Biochemist: Which surface of the target does this antibody Fv cover? The target is the thiamine biosynthesis protein ThiI from Gammaproteobacteria.

Its sequence is: MILDIRSIDEQEDKPLKVEGIDVVSLPFYKLSTKFGDLDQNRTWLLWCERGVMSRLQALYLREQGFNNVKVYRP

The starting design is: VH: EVQLVESGGGLVQPGGSLKLSCAASGFSFRLYYMNWVRQAPGKGLEWVARIFTVFGFIDTYYADSVKDRFTISRDDSKNTAYLQMNNLKTEDTAVYYCARLDMFKTESLDYWGQGTLVTVSS VL: QTVVTQEPSLTVSPGGTVTLTCGSSTGAVKEEHLPNWVQQKPGQAPRGLIGSTSIRLSGTPARFSGSLLGGKAALTLSGVQPEDEAEYYCLLILKDYLVFGGGTKLTVL

The predicted pose of the binder on its target:
């Protein structure tokens, strides 16, 4: 599962589509409060256009004790 | 306790160079963007630059007024951010603050240093 | 280039309520712009008050609240104290840069 963490405006302007993989929206400014509400039996691959925000947010989520988070590298 | 301490300010002639340091303590330095913000005498706050590094990626941004003259850097092993200022102009005269940017919980410049004065004058 | 606009000055009586606003030249201020409020008292370093629209930072009194209002970021002080006399800067955190407003000088009379 890919988690598109770009702002809502960025996602609407340039939707991410990856064949064979579901993409779910959760903007980076909602991650700290909402990531725990996602299916915790899945591994979530965080994605953003430059790869810096996705790496930062994955690192923070792992520091909070979430082990089901990685970075999507297309 | 989070602390940020700037140093390296002083008097310099136009065209000169200075390097500022921001020594950080009390937090996991590598997890945060570091920023420089300046304030000219009697004026408001002006953002100058920010830097983050993660897994070998370096993410830097600069205000247009300082682009190509200033370079922001960091050394995570020393918990220190730097601002190399070249080709200084009188309009660069300001107190320079470093500030920590938390992009996860507070999404803010949540801690600031006390500043270091840079005076560019003939 | 985004310009952030704030009231240059406002006056409020002790115990009163005042709202400072923060507008953007490029359109409505949104949650994704992560509006911040920064307080600076004369002769002091700036201090963060509010992050991400409405999050009170460490040490920020409960009388300070942040919101989005009418396409602007807003800082509301309820029950203003004499020590709240300061300059208040709005900050937007954008993808490629940060931008401060010109600041609002709050006078408590």
């Amino acid at each position: 599962m890919i988690l598109d963490i770009r702002s809502i405006d960025e996602q609407e302007d340039k939707p991410l589509k990856v064949e064979g993989i579901d993409v779910v929206s959760l903007p980076f400014y909602k991650l700290s409060t909402k990531f725990g509400d996602l299916d915790q039996n899945r591994t979530w691959l965080l994605w953003c256009e430059r790869g810096v925000m996705s790496r930062l947010q994955a690192l923070y989520l792992r520091e909070q004790g979430f082990n089901n988070v990685k970075v999507y590298r297309p | 306790e989070v602390q940020l301490v700037e140093s390296g300010g002083g008097l310099v002639q136009p065209g000169g160079s200075l390097k500022l340091s921001c020594a950080a303590s009390g937090f996991s330095f590598r997890l945060y963007y570091m920023n420089w913000v300046r304030q000219a005498p009697g004026k408001g706050l002006e953002w100058v630059a920010r830097i983050f590094t993660v897994f070998g990626f370096i993410d830097t941004y600069y205000a247009d007024s300082v682009k190509d003259r200033f370079t922001i850097s960091r050394d995570d092993s020393k918990n220190t951010a730097y601002l190399q200022m070249n080709n200084l102009k009188t309009e660069d005269t300001a107190v320079y603050y470093c500030a920590r940017l938390d992009m996860f919980k507070t999404e803010s410049l949540d801690y600031w240093g006390q500043g270091t004065l840079v005076t560019v004058s003939s | 280039q985004t310009v952030v606009t704030q009231e240059p000055s406002l006056t409020v009586s002790p115990g009163g309520t005042v709202t400072l606003t923060c507008g953007s030249s490029t359109g409505a201020v949104k949650e994704e712009h992560l509006p911040n409020w920064v307080q600076q008292k004369p002769g002091q370093a700036p201090r963060g008050l509010i992050g991400s629209t409405s999050i009170r930072l460490s040490g920020t009194p409960a009388r300070f609240s942040g919101s989005l209002l009418g396409g602007k970021a807003a800082l509301t002080l309820s029950g203003v104290q004499p020590e709240d006399e300061a300059e208040y800067y709005c900050l937007l955190i954008l993808k490629d840069y940060l931008v401060f407003g010109g600041g609002t000088k709050l006078t408590v009379l």

Structural biologist: It covers a largely helical face and the neighbouring loops, where hydrophobic and aromatic side chains lie alongside charged ones. All structures and binding outcomes here are computational estimates, with nothing measured. Numbering runs sequentially along each chain, not by an antibody scheme.

Biochemist: In the first round, how does VL K95S rank against the starting design?

Structural biologist: Level with it in predicted binding. VL Lys95, in CDR-L3, forms salt bridges with target Glu10 and Glu49 but also lies against the positive Arg50. Serine gives up the bridges and only grazes that arginine. Lost attraction and relieved repulsion may cancel. Lysine stays.

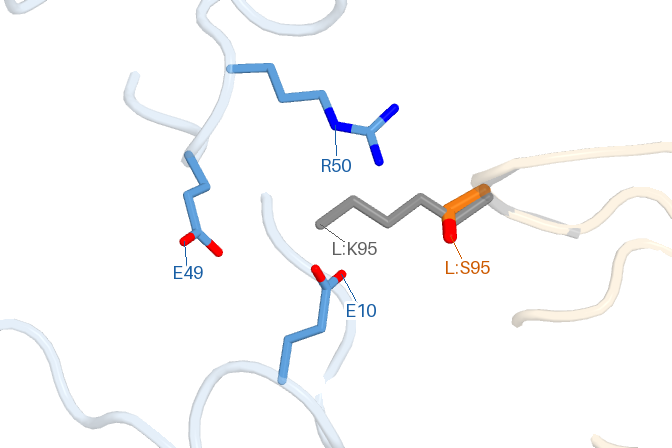
VL K95S near target Glu10, Glu49 and Arg50, with the old side chain gray, the new one orange and target residues blue. Only one of the repeated predictions is pictured each time, with dashes for its possible hydrogen bonds; the text counts only contacts that most of the models share.

Biochemist: Does VH M103E favour or disfavour binding?

Structural biologist: It strongly disfavours predicted binding. VH Met103, in CDR-H3, rests against target Met53 and Leu56 and makes a backbone hydrogen bond to Gln57. The glutamate variant cannot be placed reliably, so its contacts are unknown. I infer that a charge is costly in such hydrophobic surroundings. Methionine stays.

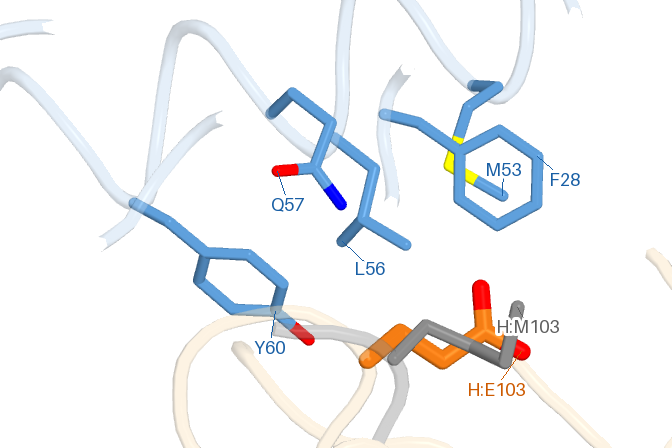
VH M103E with target Phe28, Met53, Leu56, Gln57 and Tyr60.

Biochemist: Should I prioritize VH F104V when choosing binders to make?

Structural biologist: There is no particular reason to, as predicted binding is unchanged. VH Phe104, in CDR-H3, contacts target Ser32, Tyr60, Leu61 and Gln64, with a backbone hydrogen bond to Ser32. Valine touches target Leu56 and Tyr60 instead. That tyrosine loses VH Leu31 and gains VH Lys105 as a partner, a rearrangement that may compensate. Phenylalanine is kept.

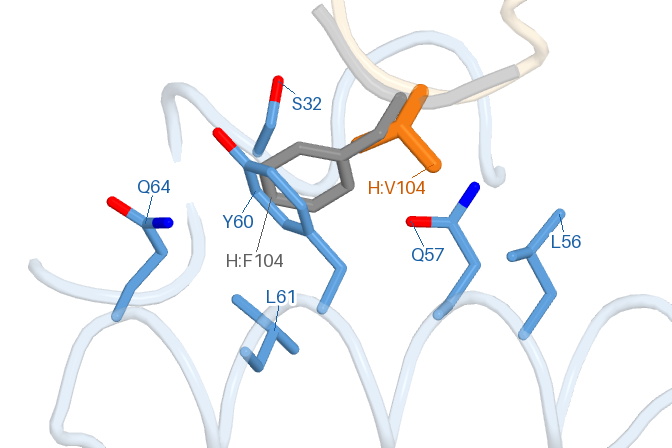
VH F104V with target Ser32, Leu56, Tyr60, Leu61 and Gln64.

Biochemist: Is binding preserved with VH M103G?

Structural biologist: Yes, essentially preserved in the prediction. Glycine keeps the backbone hydrogen bond to target Gln57 but loses the packing against Met53 and Leu56. VH Tyr33, Val54 and Asp59 also lose contacts, while VH Glu107 reaches target Phe28 and VL Leu34 reaches target Tyr29. This suggests that glutamate's problem is what it introduces, more than the missing methionine. The design stays as it is.

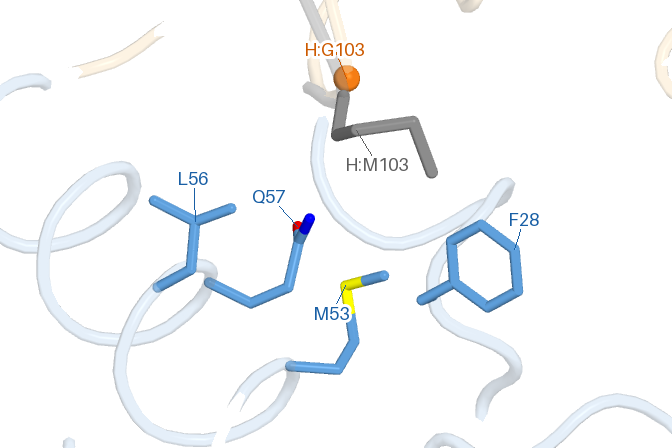
VH M103G with target Phe28, Met53, Leu56 and Gln57.

Biochemist: What is the impact of VL E32A on binding strength?

Structural biologist: Predicted strength is unaffected. VL Glu32, in CDR-L1, lies against target Ser7, Asp9 and Tyr29, close to the aspartate's negative charge. Alanine keeps only the tyrosine contact, and VH Met103 loses target Met53. Less repulsion may offset less packing. Glutamate stays.

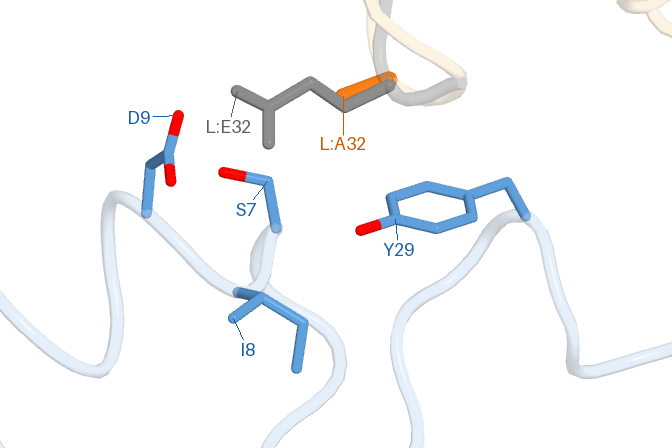
VL E32A with target Ser7, Ile8, Asp9 and Tyr29.

Biochemist: Where does VH F55L rank?

Structural biologist: Its computed binding is level with the best design so far, still the starting one. VH Phe55, in CDR-H2, only brushes target Arg55, and leucine finds no lasting partner. VL Lys95 and Asp96 also lose contacts with target Arg50. The aromatic ring seems to contribute little.

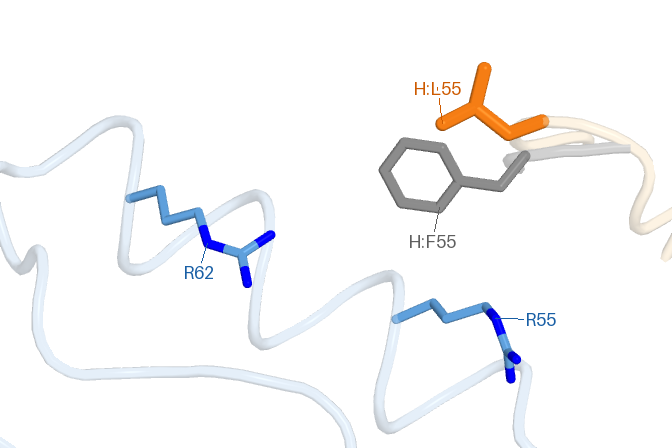
VH F55L with target Arg55 and Arg62.

Biochemist: Does VH F104L help or hinder binding?

Structural biologist: It is predicted to do neither. Like valine, leucine trades the ring's contacts for target Leu56 and Tyr60, and VH Lys105 replaces VH Leu31 against that tyrosine. VH Val54 gains target Val52, while VH Tyr33 loses target Leu56. The site apparently accepts several hydrophobic shapes. Phenylalanine remains.

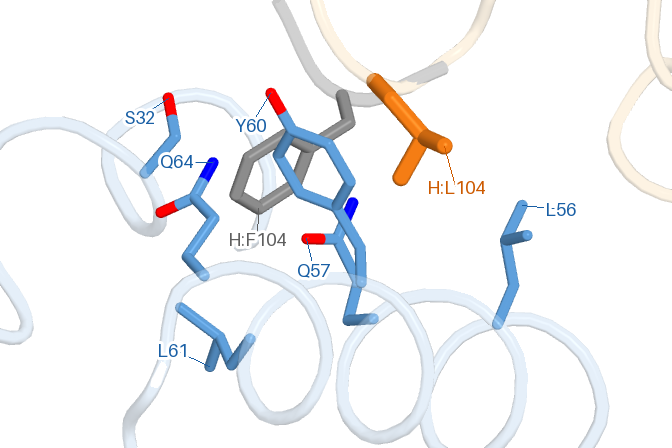
VH F104L with target Ser32, Leu56, Tyr60, Leu61 and Gln64.

Biochemist: Should I give VH F55E priority?

Structural biologist: Yes, predicted binding rises. Where phenylalanine hardly reaches target Arg55, glutamate lies against it and forms salt bridges with both it and target Arg73. VH Met103 loses its packing with target Met53, as VL Lys95 does with target Arg50. Since leucine here makes no difference, complementary charge is the likely benefit. This substitution is carried forward.

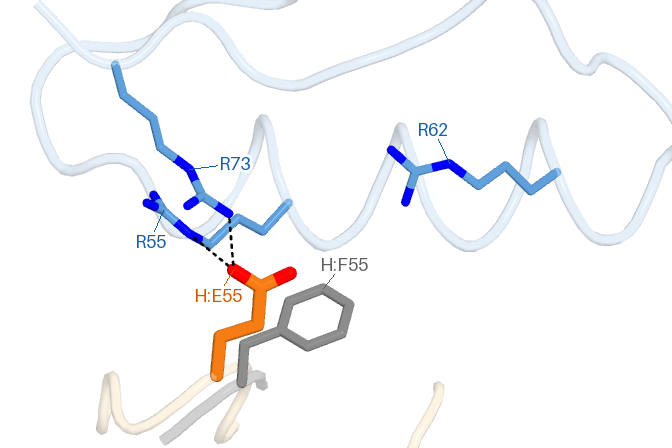
VH F55E with target Arg55, Arg62 and Arg73.

Biochemist: Does binding hold up when VH S28T is added to that design?

Structural biologist: Yes, modelled binding is essentially preserved. Neither serine nor threonine at this CDR-H1 position makes a persistent target contact, so the extra methyl group probably has little to act on. Serine stays.

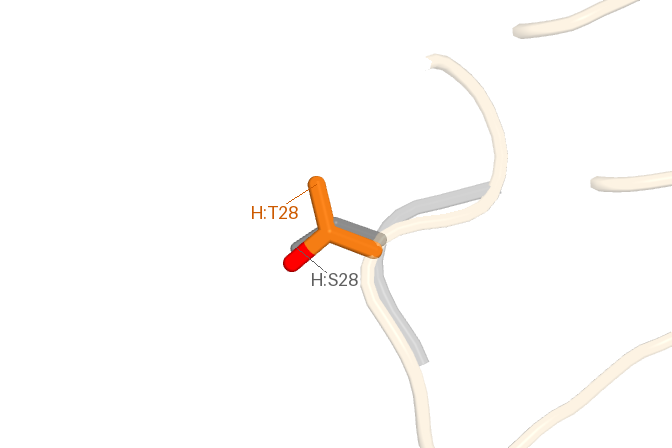
VH S28T, with no target residue close enough to be drawn.

Biochemist: What does VL E31A do to binding strength?

Structural biologist: Predicted strength decreases. VL Glu31, in CDR-L1, leans on target Tyr29 and forms a salt bridge with target Lys30. Alanine, short and uncharged, maintains neither interaction, which plausibly explains the drop. Glutamate is retained.

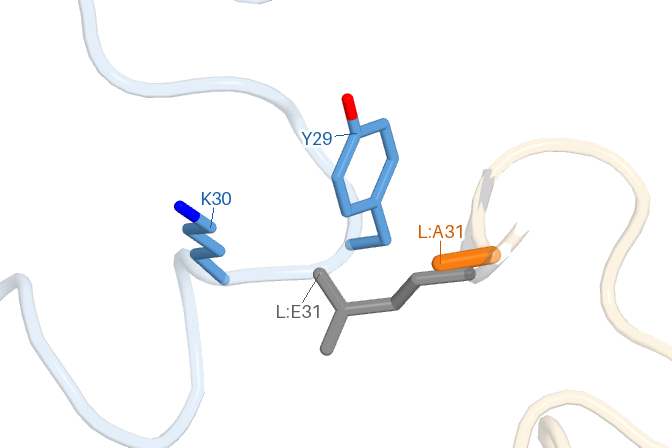
VL E31A with target Tyr29 and Lys30.

Biochemist: How does VH D59T rank against the best design so far?

Structural biologist: Far below it in predicted binding. VH Asp59, in CDR-H2, sits against target Val52, and the threonine variant has no dependable modelled placement. That contact alone does not explain so large a fall. Removing a negative charge near target Arg50, or branching close to the backbone, might be responsible. Aspartate stays.

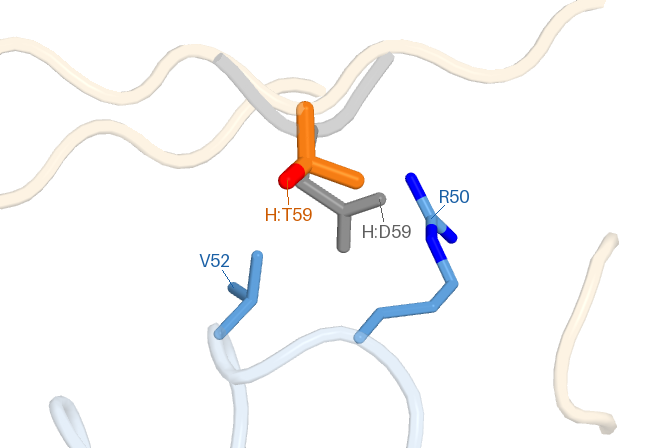
VH D59T, laid onto the earlier design's pose, with target Arg50 and Val52.

Biochemist: Is VL E31D favourable or unfavourable for binding?

Structural biologist: Unfavourable, by the prediction. Aspartate keeps the charge but is one methylene shorter, and it holds on to neither target Tyr29 nor Lys30. Together with alanine, this suggests that the charge needs enough reach to be useful. Glutamate again stays.

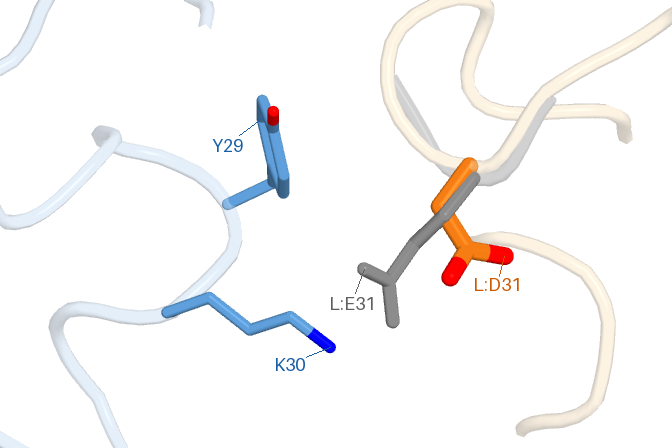
VL E31D with target Tyr29 and Lys30.

Biochemist: Does VL L34I deserve priority?

Structural biologist: No, deprioritize it, because expected binding falls. Both leucine and isoleucine at this CDR-L1 position touch target Phe28, and the variant even gains a hydrogen bond from VH Lys105 to target Gln64. The contacts do not account for the decline, though isoleucine's earlier branching may fit less well. Leucine is kept.

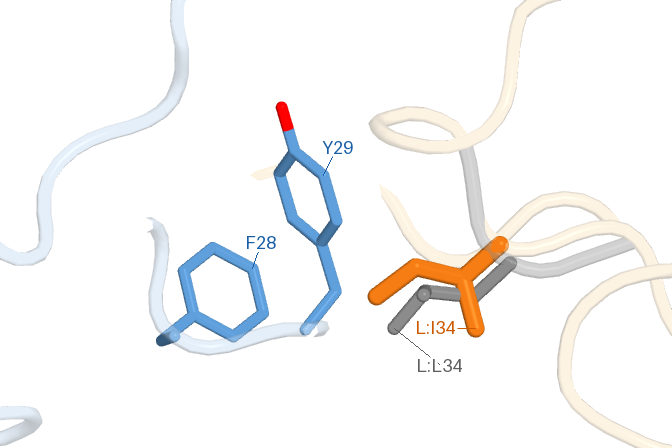
VL L34I with target Phe28 and Tyr29.

Biochemist: Is binding preserved with VL E31R?

Structural biologist: No, it is predicted to be reduced. Arginine still lies against target Tyr29 and adds a hydrogen bond to its backbone, but the salt bridge to target Lys30 is gone. VH Glu55, Tyr61 and Met103 also lose packing against target Arg55, Arg50 and Phe28, respectively. Alanine, aspartate and arginine all lose the lysine bridge, so length and negative charge probably matter together. Glutamate remains.

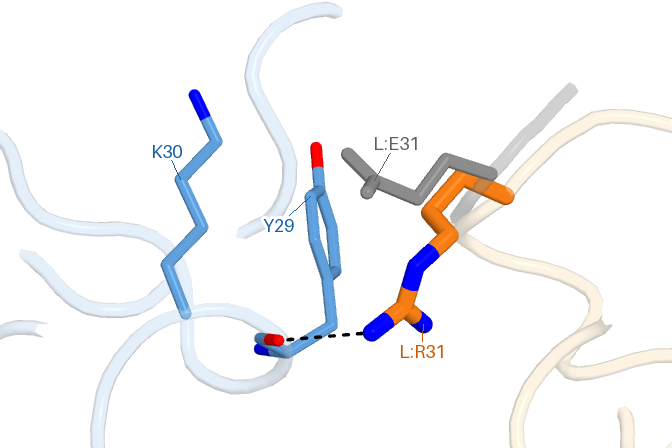
VL E31R with target Tyr29 and Lys30.

Biochemist: How does VH Y32Q affect binding strength?

Structural biologist: Computed strength is about the same. VH Tyr32, in CDR-H1, just skims target Tyr60. Glutamine forms a hydrogen bond to that residue, and VH Asp102 gains one too. Such bonds may merely replace bonds to water, yielding little net gain. The substitution is not kept.

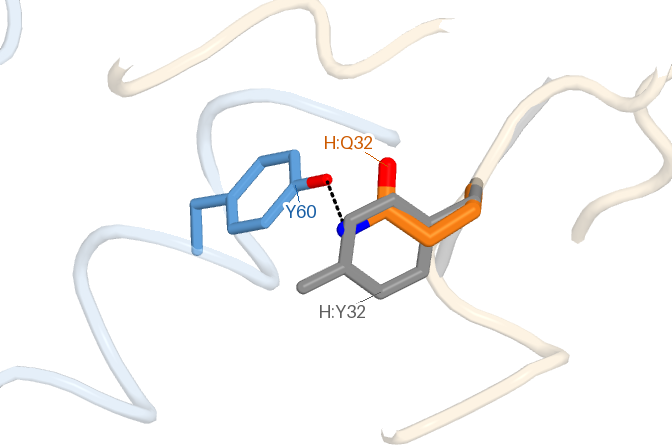
VH Y32Q with target Tyr60.

Biochemist: Where would you rank VH E107P?

Structural biologist: Above the best design so far in predicted binding. VH Glu107, in CDR-H3, rests on target Tyr29, which proline scarcely reaches. VL Leu34 now contacts that tyrosine, while VH Met103 loses target Leu56. These exchanges do not clearly explain the gain, but proline restricts the backbone and may steady the loop in a useful shape. It is carried forward.

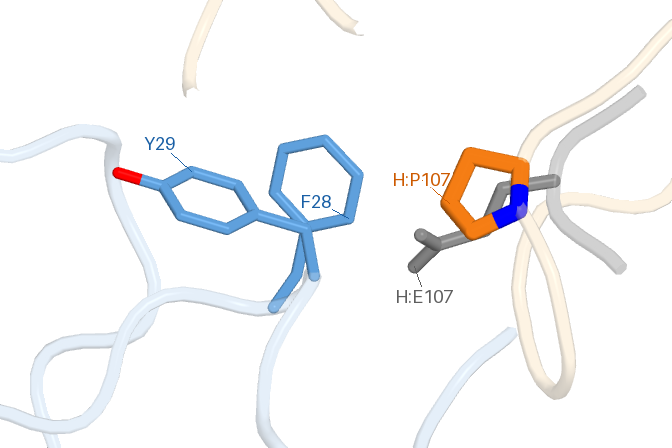
VH E107P with target Phe28 and Tyr29.

Biochemist: Does VH F52L favour or disfavour binding?

Structural biologist: It favours predicted binding and is kept. VH Phe52, in CDR-H2, contacts target Val52 and Leu56, whereas leucine contacts only Leu56. Losing a contact is no explanation in itself. Perhaps the smaller hydrophobic side chain lets the loop settle more comfortably against the helix.

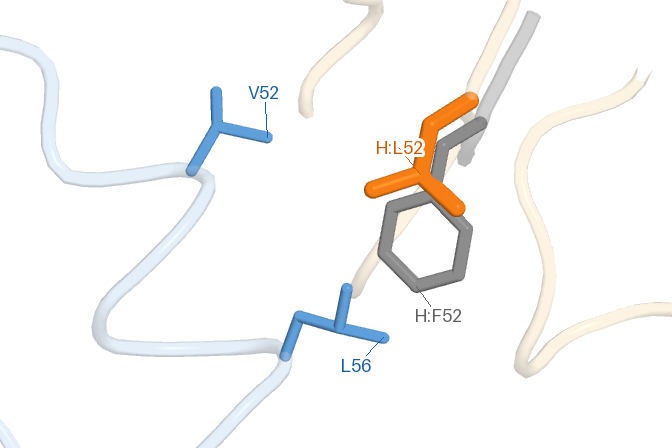
VH F52L with target Val52 and Leu56.

Biochemist: Which design is best overall?

Structural biologist: The one carrying VH F52L/F55E/E107P, with VL unchanged. Its predicted binding is far better than that of the start, though the modelled interface is only moderately confident.

Its sequence is: VH: EVQLVESGGGLVQPGGSLKLSCAASGFSFRLYYMNWVRQAPGKGLEWVARILTVEGFIDTYYADSVKDRFTISRDDSKNTAYLQMNNLKTEDTAVYYCARLDMFKTPSLDYWGQGTLVTVSS VL: QTVVTQEPSLTVSPGGTVTLTCGSSTGAVKEEHLPNWVQQKPGQAPRGLIGSTSIRLSGTPARFSGSLLGGKAALTLSGVQPEDEAEYYCLLILKDYLVFGGGTKLTVL

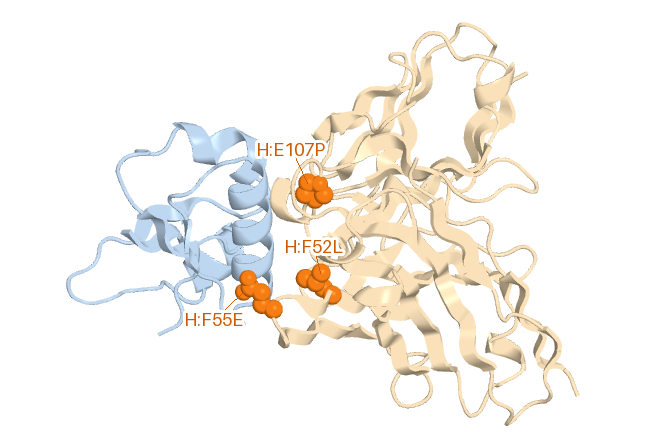
The whole final complex, with the target pale blue, the binder pale orange and the side chains of VH F52L/F55E/E107P as orange spheres.

Biochemist: So what does this target want from a binder?

Structural biologist: The predictions favour acidic side chains facing its basic ones. That means glutamate at VH 55 for target Arg55, glutamate with its full reach at VL 31 for target Lys30, and aspartate at VH 59, which forms a salt bridge with target Arg50 in the final model.

On the hydrophobic surface, they favour leucine at VH 52 against target Leu56 and leucine at VL 34 against target Phe28 and Tyr29, with proline nearby at VH 107. VH Met103 and Phe104 supply broad packing and backbone hydrogen bonds, yet glycine is tolerated at the former, and valine or leucine at the latter.

They argue most strongly against glutamate at VH 103 and threonine at VH 59, and also against isoleucine at VL 34 and against shortening VL Glu31 or reversing its charge. Added contacts alone do not reliably raise predicted binding, which seems to depend more on well-placed charge and side-chain shape.